# A minibinder on the sheet and loops of a DUF3168 protein

The binder covered a patch of β-sheet and its flanking loops on a DUF3168 domain-containing protein from Micrococcales. Aromatic, aliphatic and proline side chains made up much of this surface, with charged residues around it. The binder was a 64-residue miniprotein with four strands and a short C-terminal helix. All structures and outcomes here were predicted by a model, and none was tested experimentally.

Target sequence: MTTGVGMYPSIGAATAAVKTAVHAAVISALAADPDGVEVAFGFVWPPPHLWDIVAVTSTRTTPGDGTVSPNRRRQMTVYQDLSVLSFRVTDDEQVVHDRAYAILAAIDEHLREDPTLDGAVLWVLSDDVASDGATTEEDAGQGRVCEIAVTYAAQIIVTR

Starting binder sequence: SIEIEEHVFPLRRRGQRYIITVYIIHDPETDEHFVEIISRDANTGEVVSDSGQQVTADQVERLR

A model of the two together, with the target as the first chain:
């Protein structure tokens, strides 16, 4: 339970809250998507009935030592990983590439408009984007996947 | 008269290699559609997941 903007009684509470808040923000970011995107808490494969998936996956918290805060308050960074995945039975890799990056752009735009995640964090910024590529050149059939691994860095305060 | 599409392709994800088989199944008498996705470990050949769902025609078109 949060009692102030981005303030938590422990590292564990902050870590748990950020994952929950990012998951909720991704749902909000993609709510109007006309084709639908599966938003998962944790890793999921295969998709149950939607072919585009955002999974809110690993979370880690780094102790900060930037600014000394009175009364034992510590600003810390919570890193939240997402997996954005698009899957089609196509031999056109650009189809899955374009879809996955459009989903990422919608998430990024939403976070720019609400950088505090409705008060759950002080601010959130994108940190790292990597694509693992897709299907190998040995493809015998018509299937392509694009998966983007993205990390967001969220600043929070631990009060204890 | 059951119509079956089969798509087989390799997938590398998080350092693991898989062979994915997708069946798109259409019964033209009932107009029902199903999608089954089977993932096999590319090294051992063993099925690691096999999941099937009834889907709408629109969901099938979006998969293509």

Every mutation was in the binder, and each variant was compared with its parent, the best design up to that point.

## The proline-rich loop and the sheet beside it

Val35Lys with Val55Thr ranked lower than the starting design. Both valines had rested against target Trp51. The lysine still reached that ring and added a hydrogen bond to the backbone of target Pro48, but the threonine made no lasting contact. The new bond may not have repaid the loss of nonpolar cover on the tryptophan.

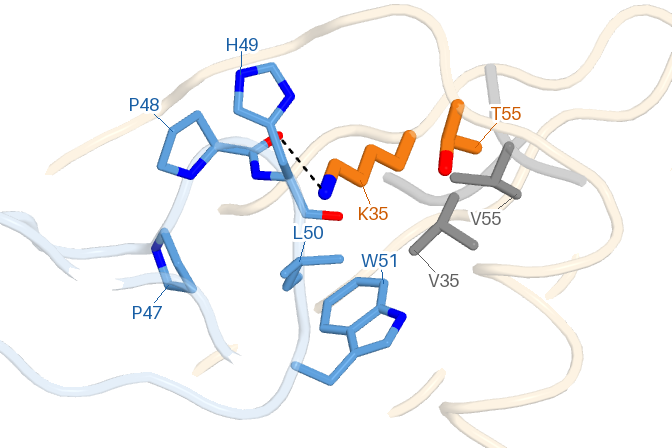
Val35Lys and Val55Thr near target Pro48 and Trp51, with old side chains in gray, new ones in orange and target residues in blue. In every panel, a dashed line is a polar contact in that particular model; the text follows the consensus of the predictions, so the two can differ.

Phe9Asn, Pro10Lys and Arg64Trp together made binding far less likely, by the model, which could no longer place the binder reliably. The phenylalanine had lain against target Phe87 and Gly143 and the proline against target Thr135, while the arginine had hardly engaged. Loss of aromatic packing was one plausible cause.

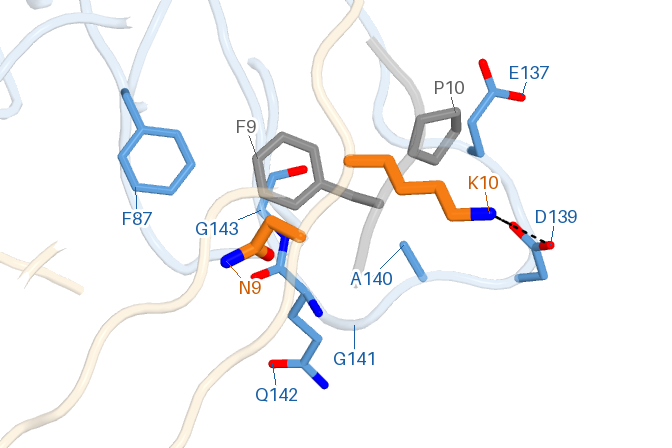
Phe9Asn and Pro10Lys beside target Phe87, Ala140 and Gly143.

With Arg13Gln and Gln53Glu, computed binding went down. Binder Arg13 had packed against target Phe43 and formed a salt bridge with target Glu147, and the shorter, neutral glutamine did neither. The glutamate at binder position 53 also gave up a contact with target Pro48, so either loss could have contributed.

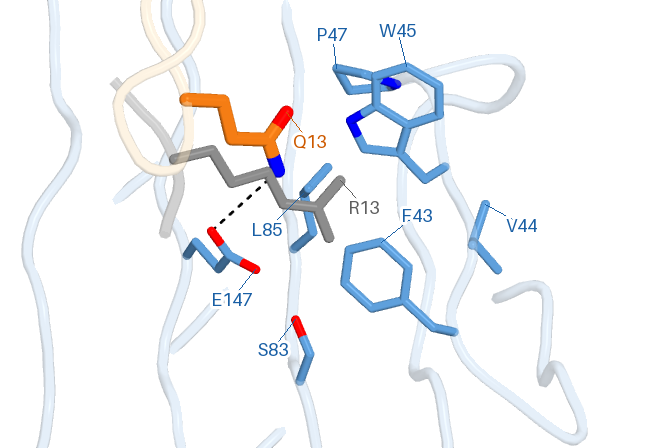
Arg13Gln among target Phe43, Leu85 and Glu147.

Leu11Trp and Ser39Met were predicted to stabilize the complex, and this variant became the parent. The leucine had reached only target Val145, whereas the broader tryptophan spanned target Trp45, Leu85 and Val145. The methionine replaced the serine's hydrogen bond to target Trp45 with packing, and binder Ile20 now met that ring too. Together, the mutations appeared to build a fuller hydrophobic cluster.

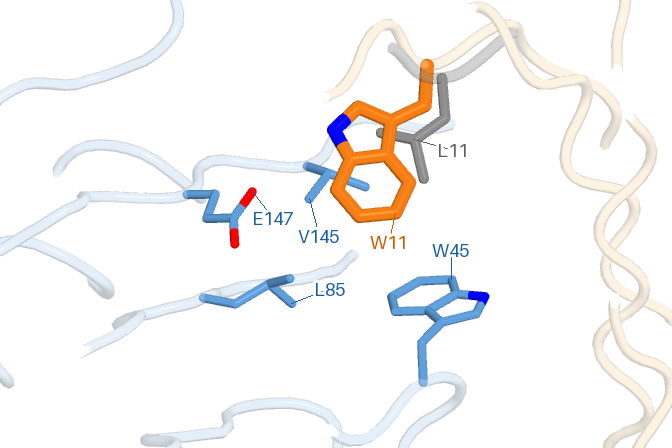
Leu11Trp with target Trp45, Leu85, Val145 and Glu147.

Adding Arg13Met and Ser51Thr gave a design expected to be a weaker binder. The threonine kept the serine's contact with target Pro46. The methionine, although long and flexible like arginine, left target Phe43 and had no charge to pair with target Glu147, which made it the likelier cause.

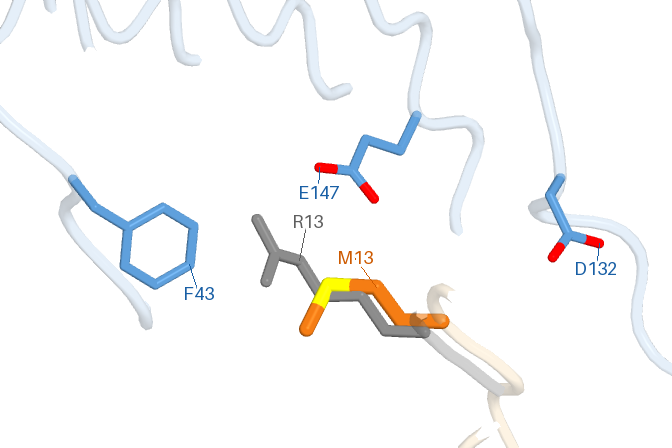
Arg13Met near target Phe43, Asp132 and Glu147.

## The binder's helix and the interface rim

Val8Met, Arg62Gln and Leu63Arg were predicted to destabilize the complex severely. Binder Leu63 had nestled among target Trp51, Phe87, Arg88 and Val89. Arginine there kept the backbone hydrogen bond to target Val89, but lost part of that packing and brought a positive charge close to target Arg88, probably a poor exchange. Binder Gln62 only grazed target Asp35, binder Gln59 lost its hydrogen bonds to the target, and position 8 stayed peripheral.

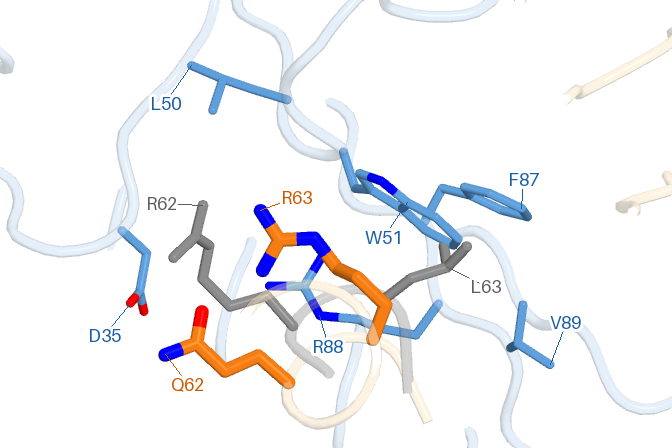
Leu63Arg and Arg62Gln beside target Asp35, Trp51, Phe87 and Arg88.

Arg17Tyr, Gln53Ala and Arg62Glu left computed binding about the same, and the parent was retained. The tyrosine gave up a salt bridge to target Glu137, and the alanine lost a hydrogen bond to the backbone of target Pro48. The glutamate formed a salt bridge with target Arg88 but sat near the like charges of target Asp35 and Asp52. These changes may have cancelled, or each may have mattered little.

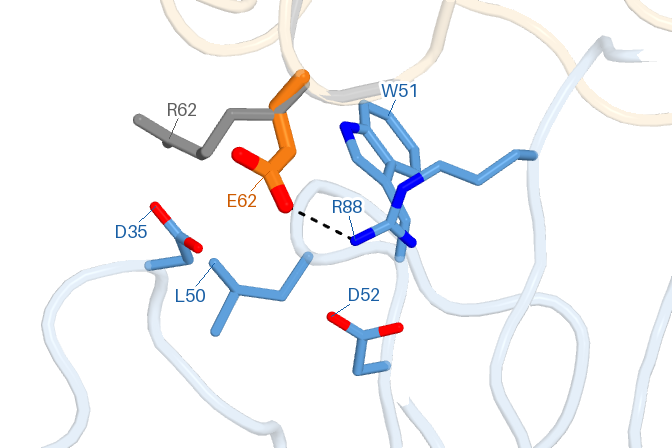
Arg62Glu among target Asp35, Trp51, Asp52 and Arg88.

## Across the binder's strands

The variant carrying Arg17Trp and Val35Phe ranked far lower, and its position on the target was uncertain. In the parent, the arginine had paired with target Glu137 and the valine had touched target Trp51. Because the preceding variant had tolerated losing that salt bridge, crowding by the larger phenylalanine was a reasonable suspicion, though the new tryptophan could not be cleared.

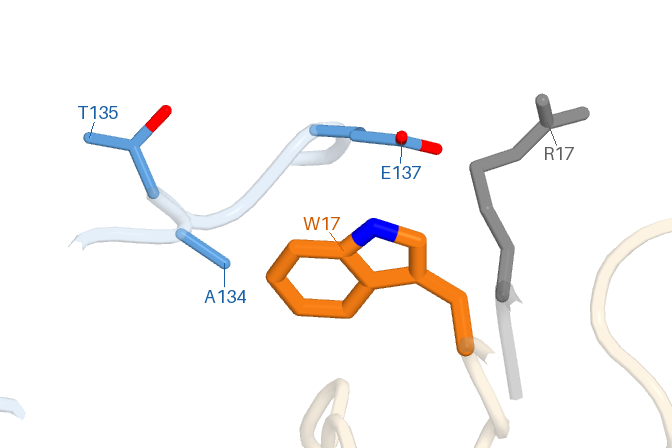
Arg17Trp near target Thr135 and Glu137, with the variant laid onto the parent's pose.

His7Asn, Phe9Lys and Arg12Tyr sent computed binding sharply down, leaving no trustworthy bound arrangement. The histidine had contacted target Val89 and Gln142, and the phenylalanine had covered target Phe87, Gly143 and Val145, while the arginine had only brushed target Asp132. A charged lysine would be expected to suit the phenylalanine's nonpolar site poorly.

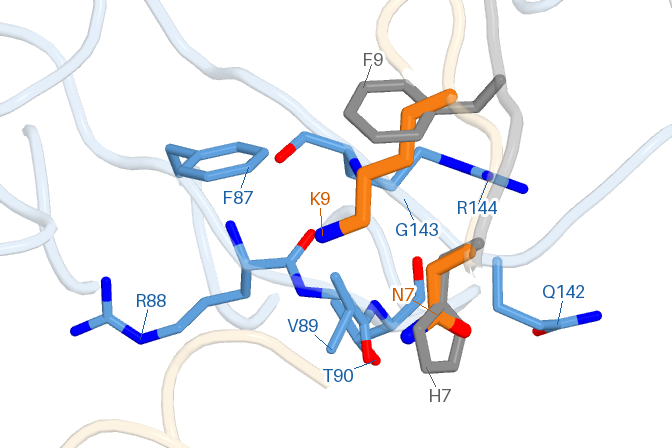
Phe9Lys and His7Asn near target Phe87, Val89 and Gln142, overlaid on the parent's pose.

Arg13Glu paired with Val35Ile was much less likely to bind, by the model, and no dependable complex emerged. The isoleucine added just one carbon to a side chain that had faced target Trp51. The glutamate reversed the charge that had paired with target Glu147, so repulsion was the more obvious explanation.

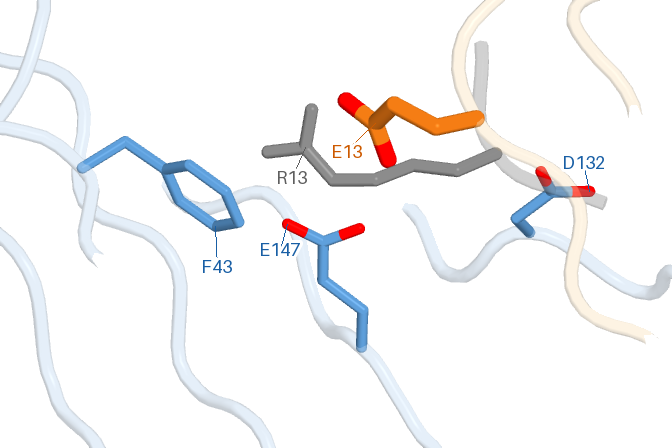
Arg13Glu beside target Phe43 and Glu147, with the variant superposed on the parent's pose.

Arg17Leu and Ile20Lys were predicted to destabilize the complex greatly. The new contacts could not be read with confidence. The leucine removed the charge that had paired with target Glu137, and the lysine replaced a side chain lying against target Trp45, where a charge may have disrupted the hydrophobic cluster.

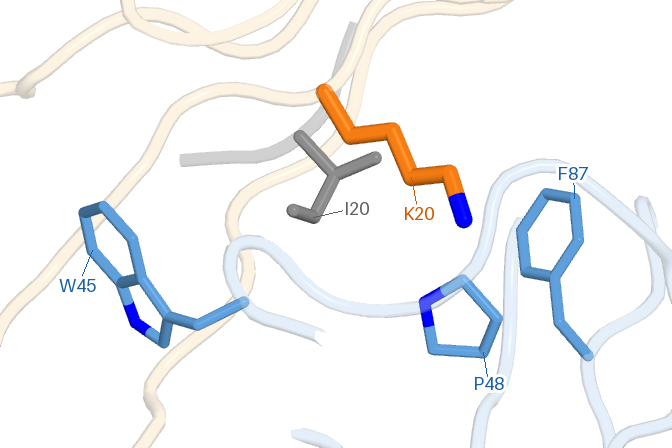
Ile20Lys with target Trp45, Pro48 and Phe87.

## Around target Trp51 and Arg88

His7Gln, Gln53Val and Leu63Thr ranked far below the parent, with no well-defined placement on the target. The histidine had met target Val89 and Gln142, and valine could not reproduce the glutamine's hydrogen bond to target Pro48. Threonine was perhaps too small and polar for the leucine's seat between target Trp51 and Phe87, although its effect was not isolated.

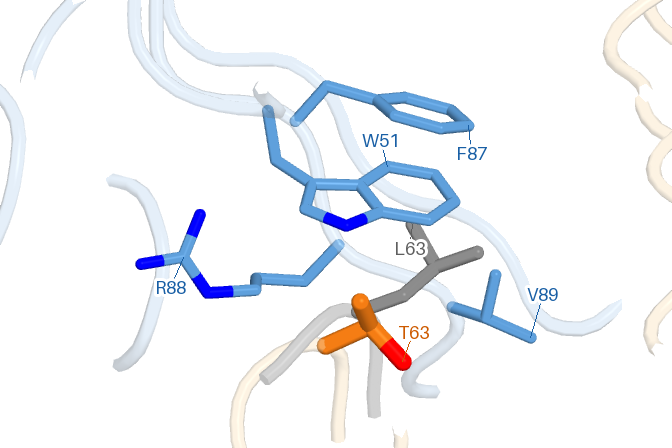
Leu63Thr among target Trp51, Phe87, Arg88 and Val89.

With Met39Arg, Gln59Leu and Arg62His, the design was expected to be a much weaker binder. The arginine still lay on target Trp45, the leucine traded a hydrogen bond to target His49 for packing, and the histidine added a hydrogen bond to target Arg88. Elsewhere, binder Val22 came away from target Phe87 and Val89. That loss, or the new charge in the hydrophobic cluster, may have outweighed the gains.

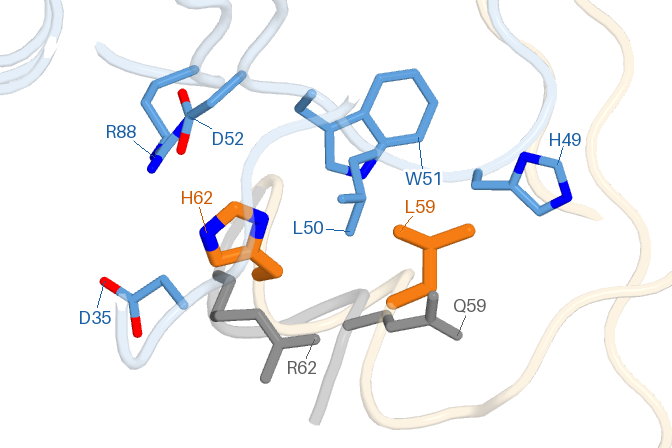
Arg62His and Gln59Leu near target Asp35, His49, Trp51 and Arg88.

Arg13Tyr and Arg62Asn brought computed binding down. The tyrosine preserved packing against target Phe43 and Glu147 but not the salt bridge, which suggested that bulk alone was insufficient there. The asparagine kept the backbone hydrogen bond to target Arg88 but lost touch with target Asp35, so it may have shared the cost.

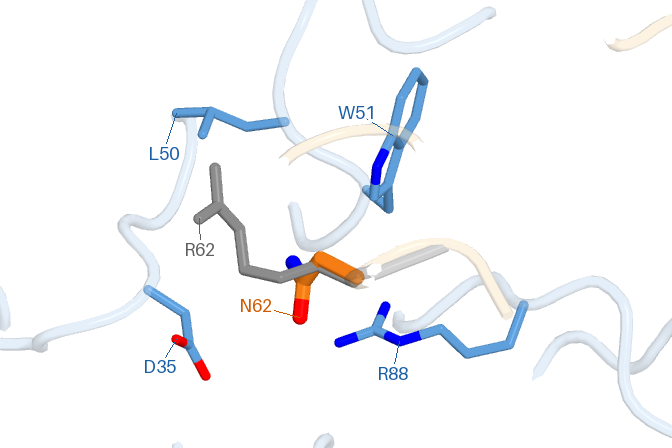
Arg62Asn beside target Asp35, Trp51 and Arg88.

## The sheet face and its flanking loops

Arg12Thr, Ser51Val and Glu61Arg ranked higher, and all three were carried forward. Binder position 12 still only skimmed target Asp132, and position 61 had no persistent contact before or after. The valine met target Pro46 as the serine had, perhaps as a better match for the nonpolar ring. Binder Arg62 gained a hydrogen bond to the backbone of target Asp35, but the contacts did not clearly explain the result.

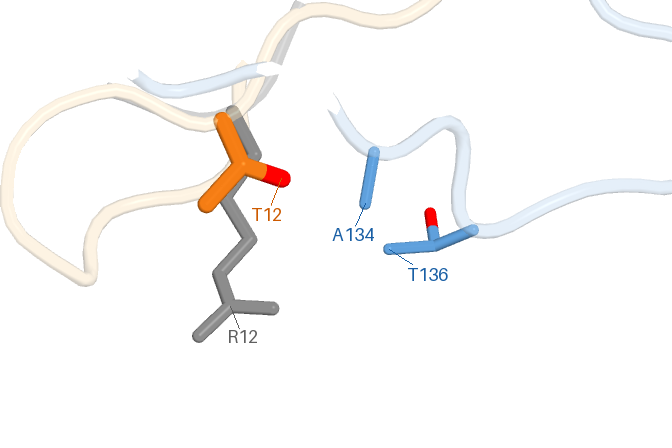
Arg12Thr near target Ala134 and Thr136.

Val8Thr with Ile37Thr raised computed binding and became the new parent. Binder position 8 remained at the fringe, near target Gly141 and Gln142. Binder Thr37 kept the isoleucine's contacts with target Pro46 and Phe87 but no longer reached target Trp45. Binder Val51 and Val55 gained packing on target Pro48 and His49, respectively, and binder Arg14 gained a hydrogen bond to target Ser83, while hydrogen bonds to the backbone of the proline-rich loop were lost. A small resettling of the interface may have been responsible.

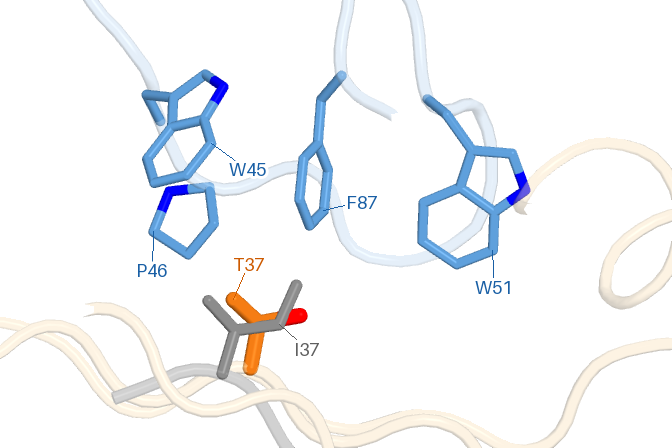
Ile37Thr among target Trp45, Pro46, Trp51 and Phe87.

Phe9Trp and Arg62Ile ranked about level with the parent and were not kept. The tryptophan held the phenylalanine's contacts and extended to target Arg144, and the isoleucine stayed on target Asp35 while also touching target Trp51. Binder Val22 and Thr37 both lost contact with target Phe87, possibly offsetting those additions.

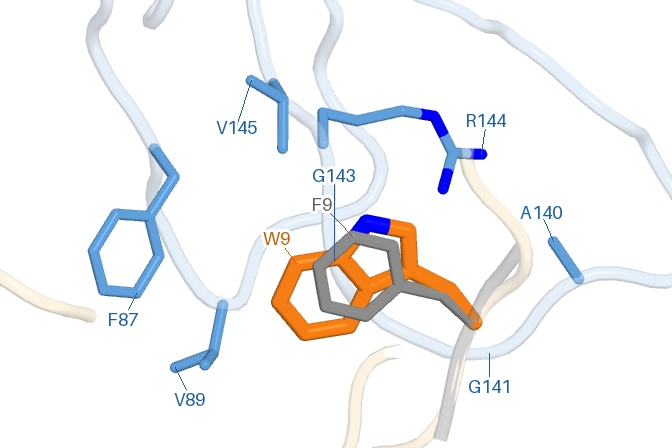
Phe9Trp beside target Phe87, Gly143, Arg144 and Val145.

Arg14Lys, Gln53Leu and Arg62Lys were predicted to destabilize the complex. Binder Arg14 had made hydrogen bonds to target Ser83 and Asp132 and a salt bridge to target Glu147. Lysine kept none of these despite its equal charge, hinting that arginine's reach and shape mattered. The leucine lost a hydrogen bond to target His49 and shifted from target Pro48 to Trp51. A new salt bridge from binder Lys62 to target Asp35 was apparently not enough to compensate.

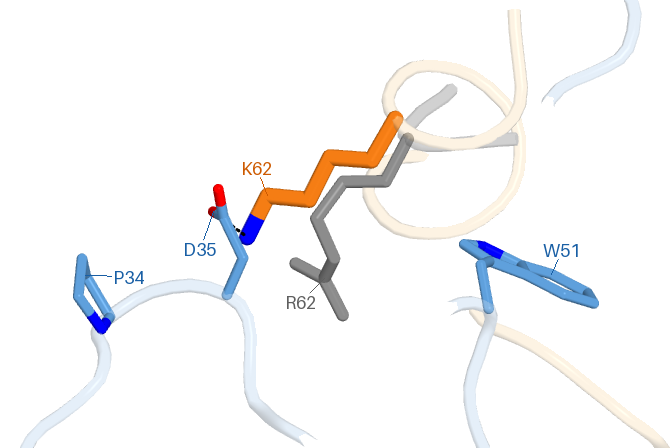
Arg62Lys with target Pro34, Asp35 and Trp51.

Arg13Gln and Ile20Val made the design far less likely to bind, by the model, and left its docking unresolved. The glutamine removed the charge facing target Glu147, and the valine shortened a side chain that had reached target Trp45. Arg13Gln had accompanied a smaller drop earlier, so the valine may have added to the damage, though the parent and partner mutation both differed.

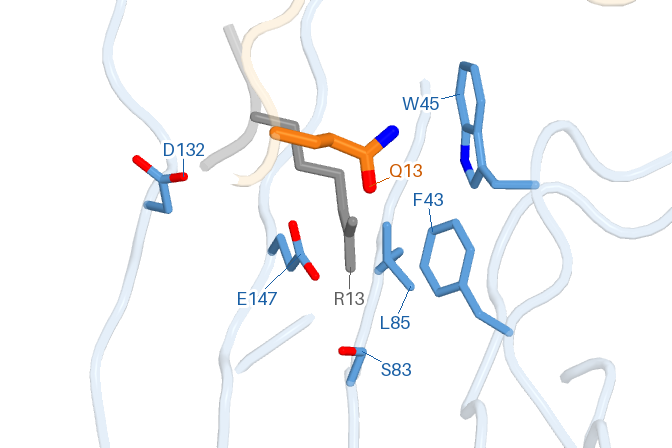
Arg13Gln near target Phe43, Leu85 and Glu147, with the variant laid onto the parent's pose.

## The interface as a whole

The best design carried Val8Thr, Leu11Trp, Arg12Thr, Ile37Thr, Ser39Met, Ser51Val and Glu61Arg. It ranked far higher than the starting design, and its interface was predicted with confidence.

Final binder sequence: SIEIEEHTFPWTRRGQRYIITVYIIHDPETDEHFVETIMRDANTGEVVSDVGQQVTADQVRRLR

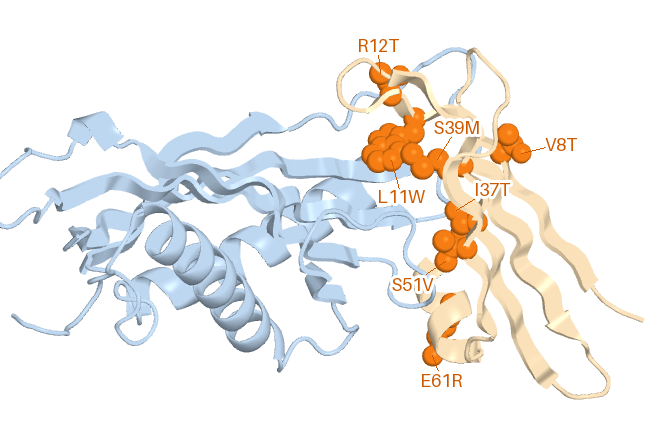
The final complex, with the target in pale blue, the binder in pale orange and side chains that differ from the start as orange spheres.

The predictions favored a binder that covered the target's aromatic residues with nonpolar side chains. Binder Trp11, Ile20 and Met39 gathered around target Trp45, while binder Phe9, Val22 and Leu63 covered target Phe87, with tryptophan also tolerated at position 9. Compact side chains suited the stretch from target Pro46 to Trp51: valine at binder positions 35, 51 and 55, and threonine at 37. Beside this nonpolar area, the model preferred arginine at binder positions 13 and 14, both paired with target Glu147. Binder position 62 seemed more permissive, perhaps because it held target Arg88 through its backbone.

Since every variant combined mutations, these preferences for single positions remained inferences. With that caution, the predictions argued against polar or charged replacements at binder positions 9 and 63, positive charge at 20 or 39, a shorter side chain at 20, a larger one at 35, and the loss of either arginine facing target Glu147.